# Side-chain preferences of a nanobody directed at a SMODS-associated protein

A serine in one of the target's strands offers its main chain for hydrogen bonding, with nonpolar side chains and charged helices close by. The target is a SMODS-associated and fused to various effectors domain-containing protein, and the binder is a nanobody. All structures and outcomes here are computational predictions, with no binding measurements behind them.

Target sequence: MEDMKESWGRKVSPVFVLEVGRPIVSSAASQLGESEKDLTVLSVPRTITETEIPKIAAKAYKMIMELGRGGETVTVILSGPLALAFELGQAIGLSHVNIVLYQFTSGKYFKVPPLTREDLFR

Starting nanobody: QVKLQQSGGGLVQPGGSLRLSCAASESINRNDIMGWYRQAPGNQRELVATITGIGYADYADSVKGRFTISRDNAKNTVYLQMNNLEPGDTAVYYCNLKDIRNFDGDINYWGQGTQVTVSS

Predicted complex (target, then binder):
Amino acid sequence: MEDMKESWGRKVSPVFVLEVGRPIVSSAASQLGESEKDLTVLSVPRTITETEIPKIAAKAYKMIMELGRGGETVTVILSGPLALAFELGQAIGLSHVNIVLYQFTSGKYFKVPPLTREDLFR
Amino acid sequence: QVKLQQSGGGLVQPGGSLRLSCAASESINRNDIMGWYRQAPGNQRELVATITGIGYADYADSVKGRFTISRDNAKNTVYLQMNNLEPGDTAVYYCNLKDIRNFDGDINYWGQGTQVTVSS
């Protein structure tokens, strides 16, 4: 994992972690075979209000855009309110940056298969 | 908690070169933005160059093409290569590390300062 020096699936790829409330950085790094210092993190280690959601989404968006500036696909791991994830997803959808999502379920991170045109239109 | 130890600097003639170094006491992270600032007597501290955790560098207009910032993550060190120095570059140069991980506020760490003097 760390010994292979490869990121998930292909090349070294930047990893962005948004953690709101519970800390997830250590477990995410461990499961992905990354050092914590090689992750880009935005942390809000507290409960947030609805008025903070757009501000946090905007900052997360800017950090993701910077990571993907060279055309790299950005791995994104999120923890926090559903509304935050939704607003961030809308913002990313307006960009040209490709992402790979991971979801935390029952103590593990699972890669979410990419949504395809076929999935949408059959 | 991070300590930044600077080295390099000194007196140089116009047109000369110097290389500044700044070593961090702990591993530098991808969230860490490192940079160099300078302050001449009677002036405010001004930005010279920054480099992001993924290696994107930005420079003040006054030093573009003459100065190069770089980082060596294995040595936890950032460098400023200063070429074609001018008397206007005379200042105390400060290394900065900015941790932008926490939404509620950035944490800034500063080096002790290194004098650079450019005179004939």

Numbering is sequential along each chain and follows no antibody scheme. Each round alters the parent, the best design so far, and is compared with it.

## Round 1: Positions 31 and 103

Asparagine 31 to proline is paired with phenylalanine 103 to valine. The asparagine, in CDR1, lies against target Thr40 and Val41, hydrogen bonding to the latter's backbone. The phenylalanine, in CDR3, pairs its main chain with target Ser43, the strand serine, and nestles among Leu42, Val44, Lys55, Ile56 and Lys59.

Computed binding goes down sharply, and no reliable complex emerges. Proline cannot donate a hydrogen bond and valine fills less space than a ring, so either could be responsible.

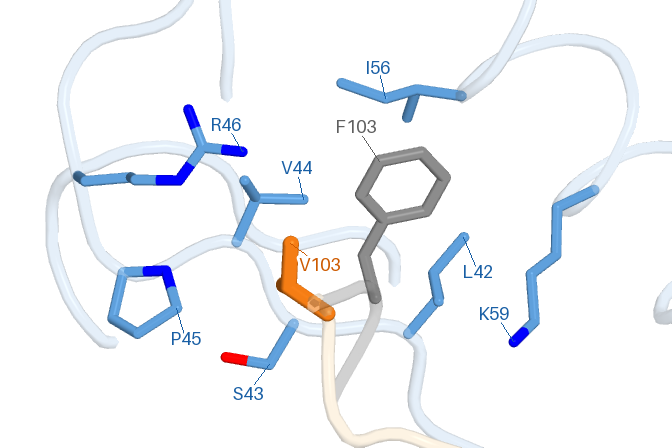
Phenylalanine 103 to valine near target Leu42, Val44 and Ile56, overlaid on the parent's pose, with the old side chain gray, the new orange and target residues blue. These views use one predicted model apiece and draw its polar contacts as dashes; the text goes by what most predictions agree on, which may be fewer bonds.

## Round 2: Positions 101 and 103

The substitutions are arginine 101 to lysine and phenylalanine 103 to leucine. The arginine rests on target Val41 and, like the pocket-filling phenylalanine, forms a main-chain bond with Ser43.

Computed binding goes far down, leaving the binder's placement uncertain. Lysine preserves the charge, so the lost aromatic ring is the likelier cause.

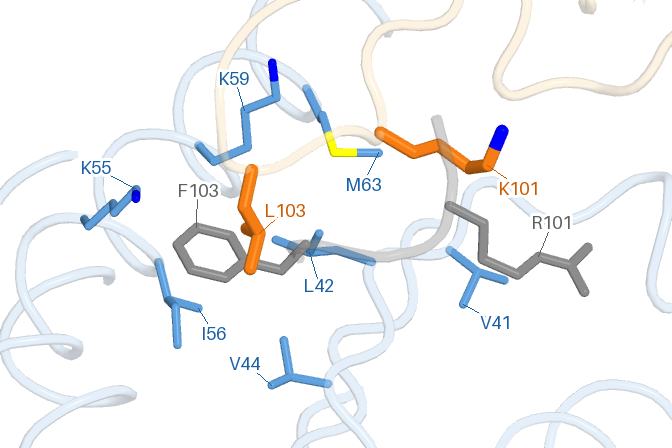
Arginine 101 to lysine and phenylalanine 103 to leucine, with target Val41, Val44 and Ile56.

## Round 3: Positions 56 and 100

Tyrosine 56 to histidine comes with isoleucine 100 to threonine. The CDR2 tyrosine lies on target Glu66 and Arg69 and bonds to the Gly70 backbone, while the isoleucine grazes Val41, Lys59 and Met63.

Computed binding goes up, and this variant becomes the parent. Histidine packs against target Arg69 and hydrogen bonds to it, while threonine remains peripheral. A compact polar ring may suit this charged patch, although either substitution could supply the gain.

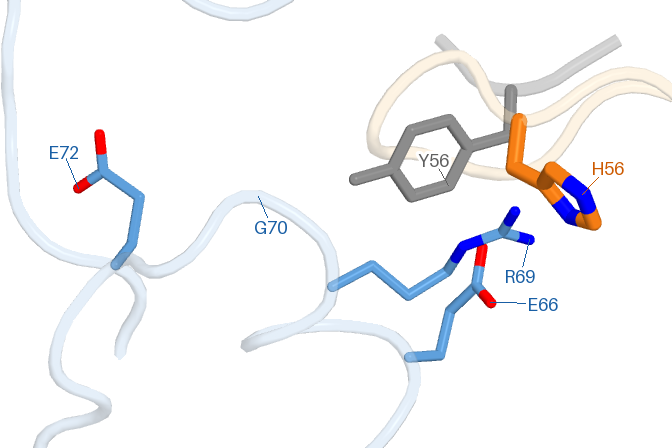
Tyrosine 56 to histidine beside target Glu66, Arg69, Gly70 and Glu72.

## Round 4: Positions 52 and 100

This round changes threonine 52 to valine and threonine 100 to leucine. The first just reaches target Glu66, and the second brushes Val41, Leu42 and Met63.

A steep loss follows: computed binding goes down and the pose is unresolved. Both substitutions remove a hydroxyl, but such faint contacts do not explain the result.

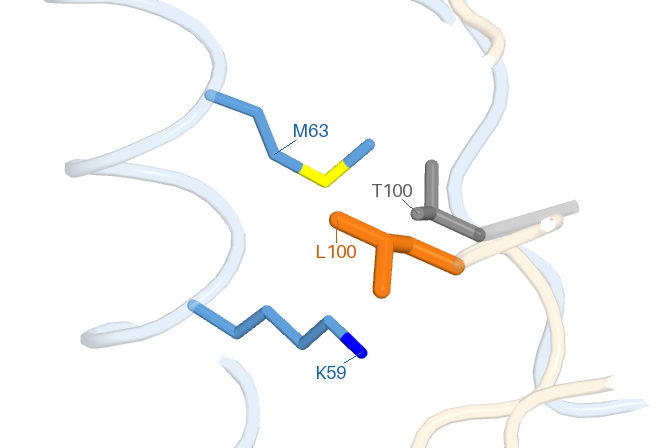
Threonine 100 to leucine near target Lys59 and Met63, overlaid on the parent's pose.

## Round 5: Positions 27, 52 and 103

Serine 27 to histidine joins threonine 52 to lysine and phenylalanine 103 to valine. The serine and threonine skim target Lys37 and Glu66 respectively, whereas the phenylalanine occupies the pocket by Ile56.

Computed binding again goes down heavily, with no trustworthy pose. The substitution shared with round 1, valine at 103, is the natural suspect.

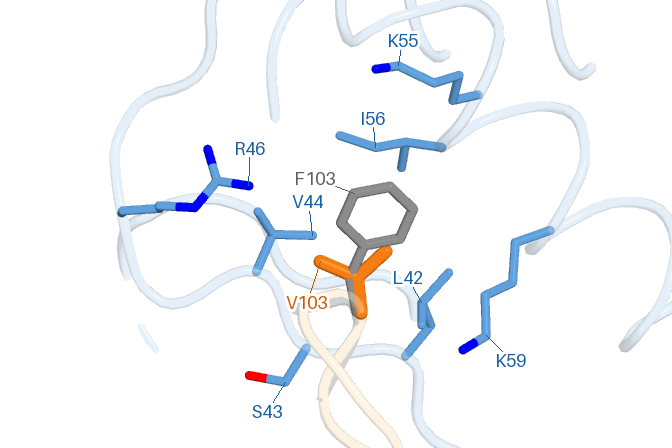
Phenylalanine 103 to valine among target Leu42, Val44, Ile56 and Lys59.

## Round 6: Positions 28 and 32

Within CDR1, the substitutions are isoleucine 28 to leucine and aspartate 32 to histidine. The isoleucine lightly touches target Lys37, and the aspartate has no lasting partner.

Computed binding goes up, and both are carried forward. Neither gains a contact, but CDR2 adjusts. Binder His56 now hydrogen bonds to the side chain and backbone of target Glu66, binder Ala57 makes a backbone bond to target Arg69, and binder Ile54 stops packing on Glu66. The benefit may therefore be indirect.

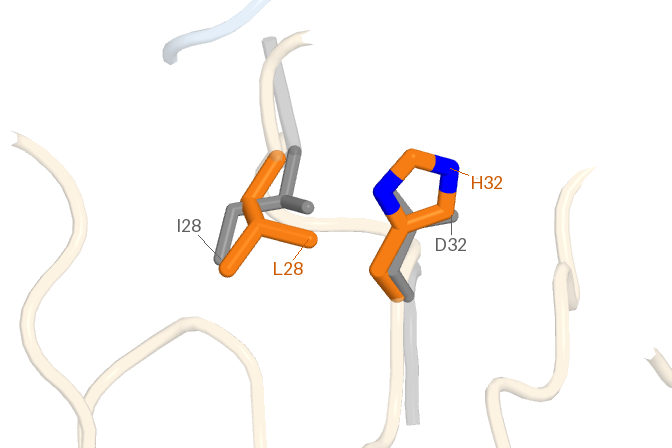
Isoleucine 28 to leucine and aspartate 32 to histidine, with no target residue near enough to draw.

## Round 7: Positions 31, 58 and 104

The round combines asparagine 31 to lysine, aspartate 58 to glutamate and aspartate 104 to glycine. The asparagine bonds to the target's Val41 backbone. The aspartates form salt bridges with target Arg69 and Arg46 respectively, while lying near the like charges of Glu66 and Glu52.

Computed binding goes down markedly, and no dependable arrangement is found. A long lysine may fit poorly where asparagine meets the strand, though the other substitutions could contribute.

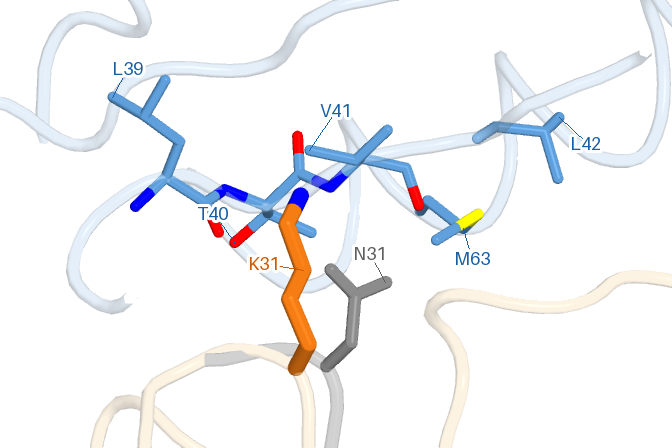
Asparagine 31 to lysine near target Thr40 and Val41, overlaid on the parent's pose.

## Round 8: Positions 57 and 103

Alanine 57 to glycine accompanies phenylalanine 103 to serine. The alanine bonds through its backbone to target Arg69, and the phenylalanine spans the pocket between strand and helix.

Here computed binding goes down. Glycine keeps the backbone bond, but serine retains only the contact with target Leu42. Binder Thr100 and Asn102 gain backbone bonds to target Lys59, which apparently cannot compensate for the emptied pocket.

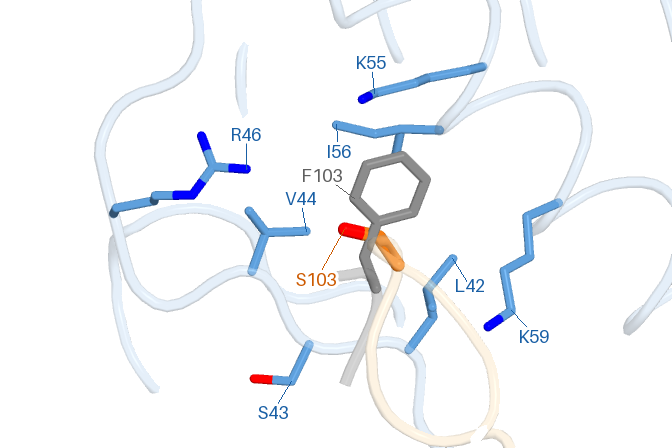
Phenylalanine 103 to serine beside target Leu42, Ser43, Val44 and Ile56.

## Round 9: Positions 58 and 101

Next come aspartate 58 to phenylalanine and arginine 101 to threonine. The aspartate pairs with target Arg69, and the arginine lies along Val41 and Ser43.

Computed binding goes down by a wide margin, without a credible pose. A nonpolar ring may be unwelcome among charges, or a short, branched threonine may cover the strand poorly.

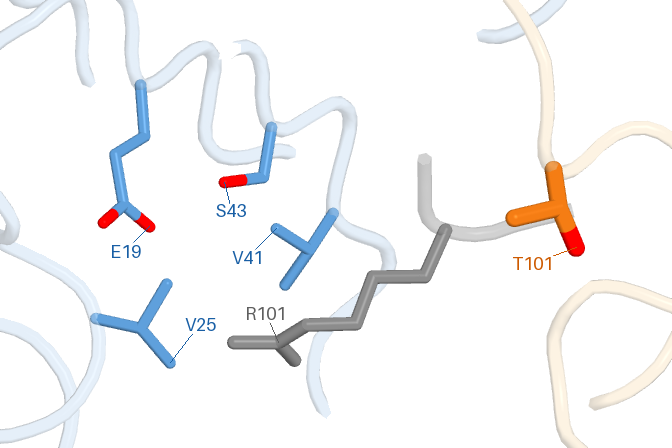
Arginine 101 to threonine near target Glu19, Val25, Val41 and Ser43.

## Round 10: Positions 30 and 100

Arginine 30 to lysine is tested with threonine 100 to serine. The arginine shares a main-chain bond with target Lys37 and lies over Asp38, Leu39 and Thr40. The threonine sits loosely by Val41, Leu42 and Met63.

Computed binding holds about level, so the parent stays. Both replacements keep these contacts, and lysine adds a salt bridge to target Asp38. Preserving charge at 30 and a small hydroxyl side chain at 100 seems sufficient.

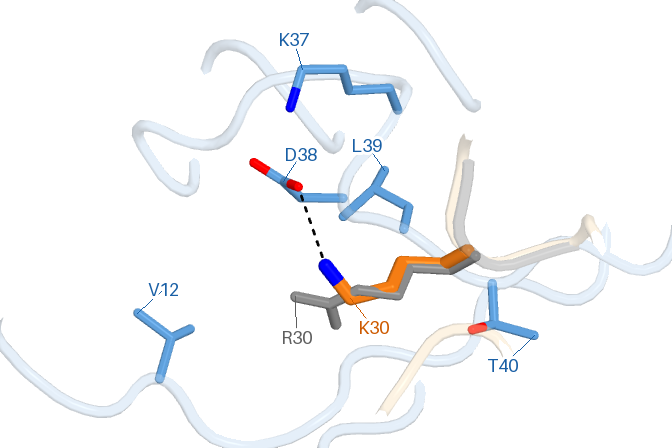
Arginine 30 to lysine beside target Lys37, Asp38, Leu39 and Thr40.

## Round 11: Positions 58, 101 and 102

The substitutions are aspartate 58 to arginine, arginine 101 to lysine and asparagine 102 to histidine. The aspartate sits between target Glu66 and Arg69, the arginine follows the strand, and the asparagine grazes Leu42 and Ser43.

Computed binding is essentially unchanged, and the parent is retained. The new arginine bridges to target Glu66 while approaching Arg69, trading one attraction and repulsion for another. Histidine stays marginal. Lysine preserves the strand contacts, which further implicates leucine 103 in round 2.

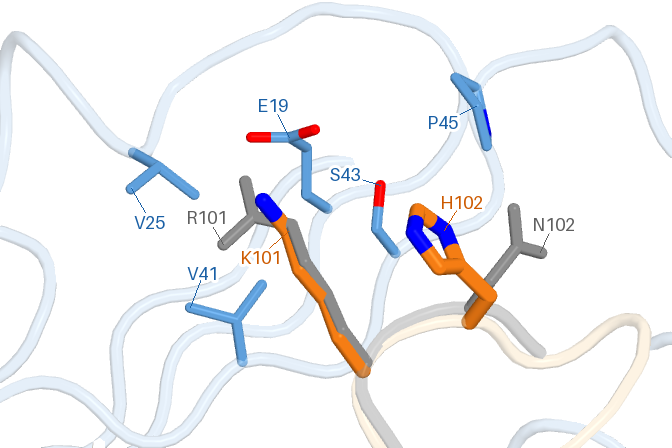
Arginine 101 to lysine and asparagine 102 to histidine, with target Val41, Ser43 and Pro45.

## Round 12: Positions 29 and 31

Asparagine 29 to lysine is combined with asparagine 31 to leucine. The former rests on target Lys37, and the latter bonds to the Val41 backbone.

Computed binding goes down severely, and the complex is no longer well defined. Lysine could repel target Lys37, and leucine lacks the amide that probably secures position 31.

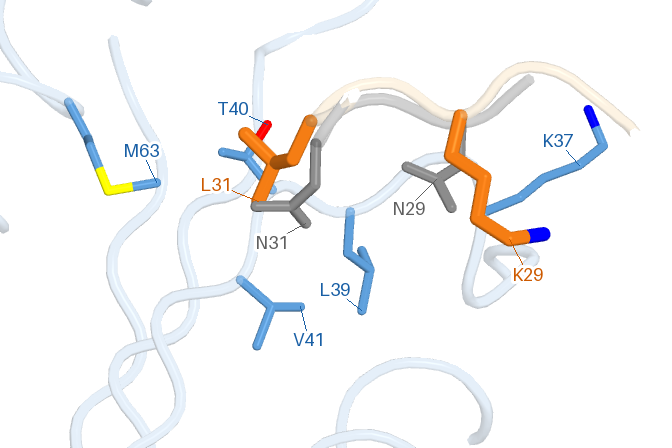
Asparagine 29 to lysine and asparagine 31 to leucine near target Lys37, Thr40 and Val41, overlaid on the parent's pose.

## Round 13: Positions 58 and 104

This round makes aspartate 58 to threonine and aspartate 104 to valine, at the partners of target Arg69 and Arg46.

Computed binding goes down. Threonine still hydrogen bonds to target Arg69, but valine finds no stable contact. Binder Phe103 loses its hold on target Leu42, Ser43 and Lys59, although binder Asn102 gains a backbone bond to Lys59. The branched valine may be unsettling its aromatic neighbour.

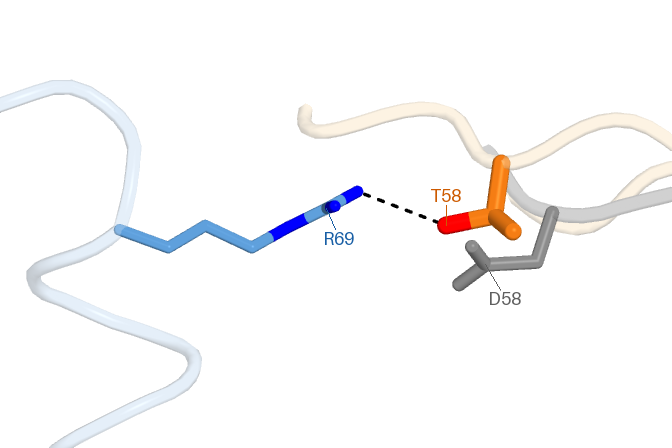
Aspartate 58 to threonine beside target Arg69.

## Round 14: Positions 52, 57 and 104

Threonine 52 to phenylalanine and alanine 57 to leucine join aspartate 104 to serine. In this parent the threonine packs against target Glu66, the alanine's backbone bonds to Arg69, and the aspartate bridges to Arg46.

Computed binding goes up, giving a new parent. Phenylalanine and leucine keep their predecessors' contacts, and binder His56 gains target Leu67, while binder Phe103 leaves target Leu42. Serine has no steady partner, so the Arg46 bridge appears dispensable. Fuller CDR2 packing may explain the gain, though no substitution is isolated.

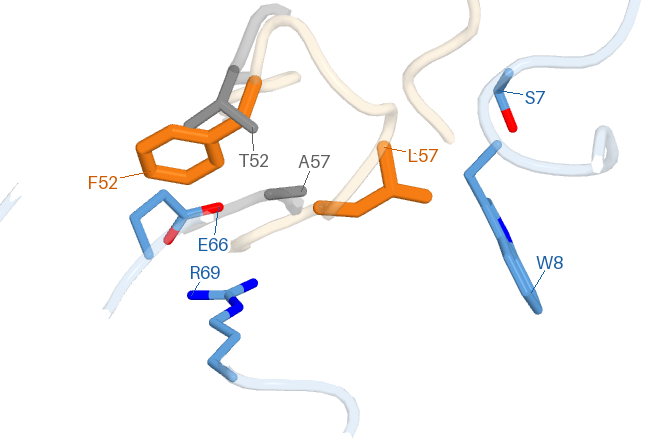
Threonine 52 to phenylalanine and alanine 57 to leucine, with target Ser7, Trp8, Glu66 and Arg69.

## Round 15: Positions 100 and 103

Threonine 100 to valine is paired with phenylalanine 103 to tryptophan. The threonine skims target Val41, Leu42, Lys59 and Met63. The phenylalanine bonds to Ser43 and contacts Val44, Lys55, Ile56 and Lys59.

Computed binding goes down. The partners are unchanged and offer no explanation, although the larger ring could crowd the pocket or the lost hydroxyl could matter.

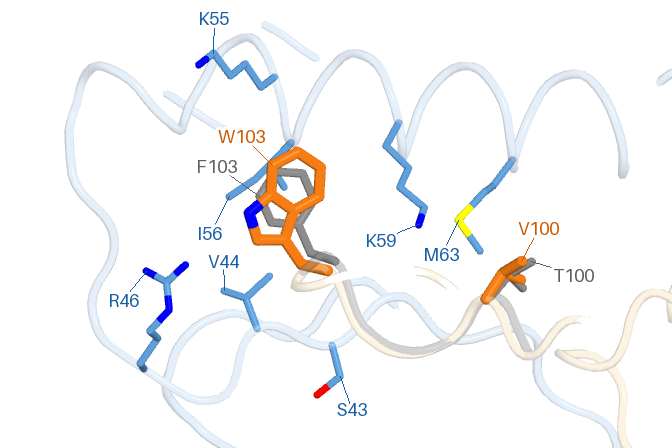
Threonine 100 to valine and phenylalanine 103 to tryptophan, with target Val44, Ile56, Lys59 and Met63.

## Round 16: Positions 51 and 57

The substitutions are isoleucine 51 to tyrosine and leucine 57 to tryptophan. The isoleucine has no regular target contact, and the leucine's backbone bonds to target Arg69.

With this pair, computed binding goes down. The backbone bond survives, while tyrosine reaches target Glu6 and tryptophan reaches Met4. Contacts near a possibly mobile N-terminus may not repay the added bulk.

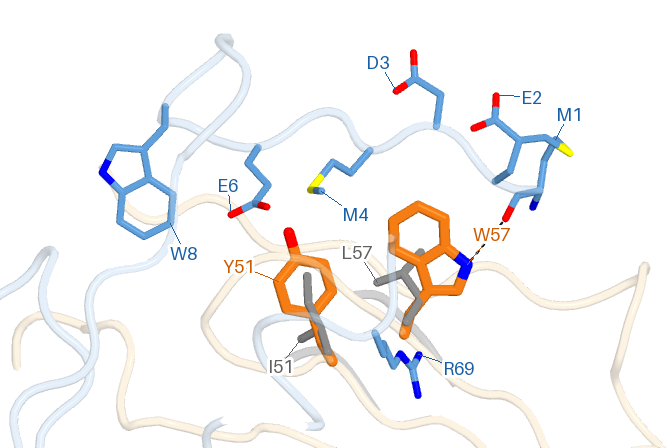
Isoleucine 51 to tyrosine and leucine 57 to tryptophan, with target Met4, Glu6 and Arg69.

## What the target asks of a binder

The best design comes from round 14 and carries the substitutions of rounds 3, 6 and 14. Its computed binding is far above the start's, and its interface is predicted with confidence.

Final nanobody: QVKLQQSGGGLVQPGGSLRLSCAASESLNRNHIMGWYRQAPGNQRELVATIFGIGHLDYADSVKGRFTISRDNAKNTVYLQMNNLEPGDTAVYYCNLKDTRNFSGDINYWGQGTQVTVSS

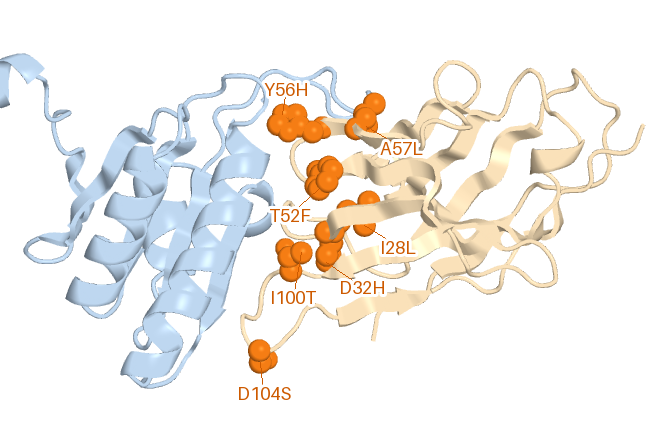
The final complex, with the target pale blue, the binder pale orange and side chains that differ from the start as orange spheres.

The predictions favor a binder that follows the target strand. Binder Arg30 and Asn31 hold the stretch from Lys37 to Val41, while Arg101 and Phe103 pair with target Ser43. Positions 30 and 101 accept either long basic side chain. Asparagine at 31 and phenylalanine at 103, whose ring fits against target Val44, Lys55, Ile56 and Lys59, are best kept: every variant replacing either fares worse, though always alongside other substitutions. Binder Asp106 adds a salt bridge to target Lys59.

Around target Glu66, Leu67, Arg69 and Glu72, the predictions favor hydrogen-bonding histidine at 56, supported by Phe52, Ile54 and the backbone of Leu57. Position 58 tolerates either charge, and small hydroxyl side chains suit 100 and 104. More tentatively, the features to avoid are nonpolar replacements at 58, 100 and 104, and bulky aromatics at 51 and 57.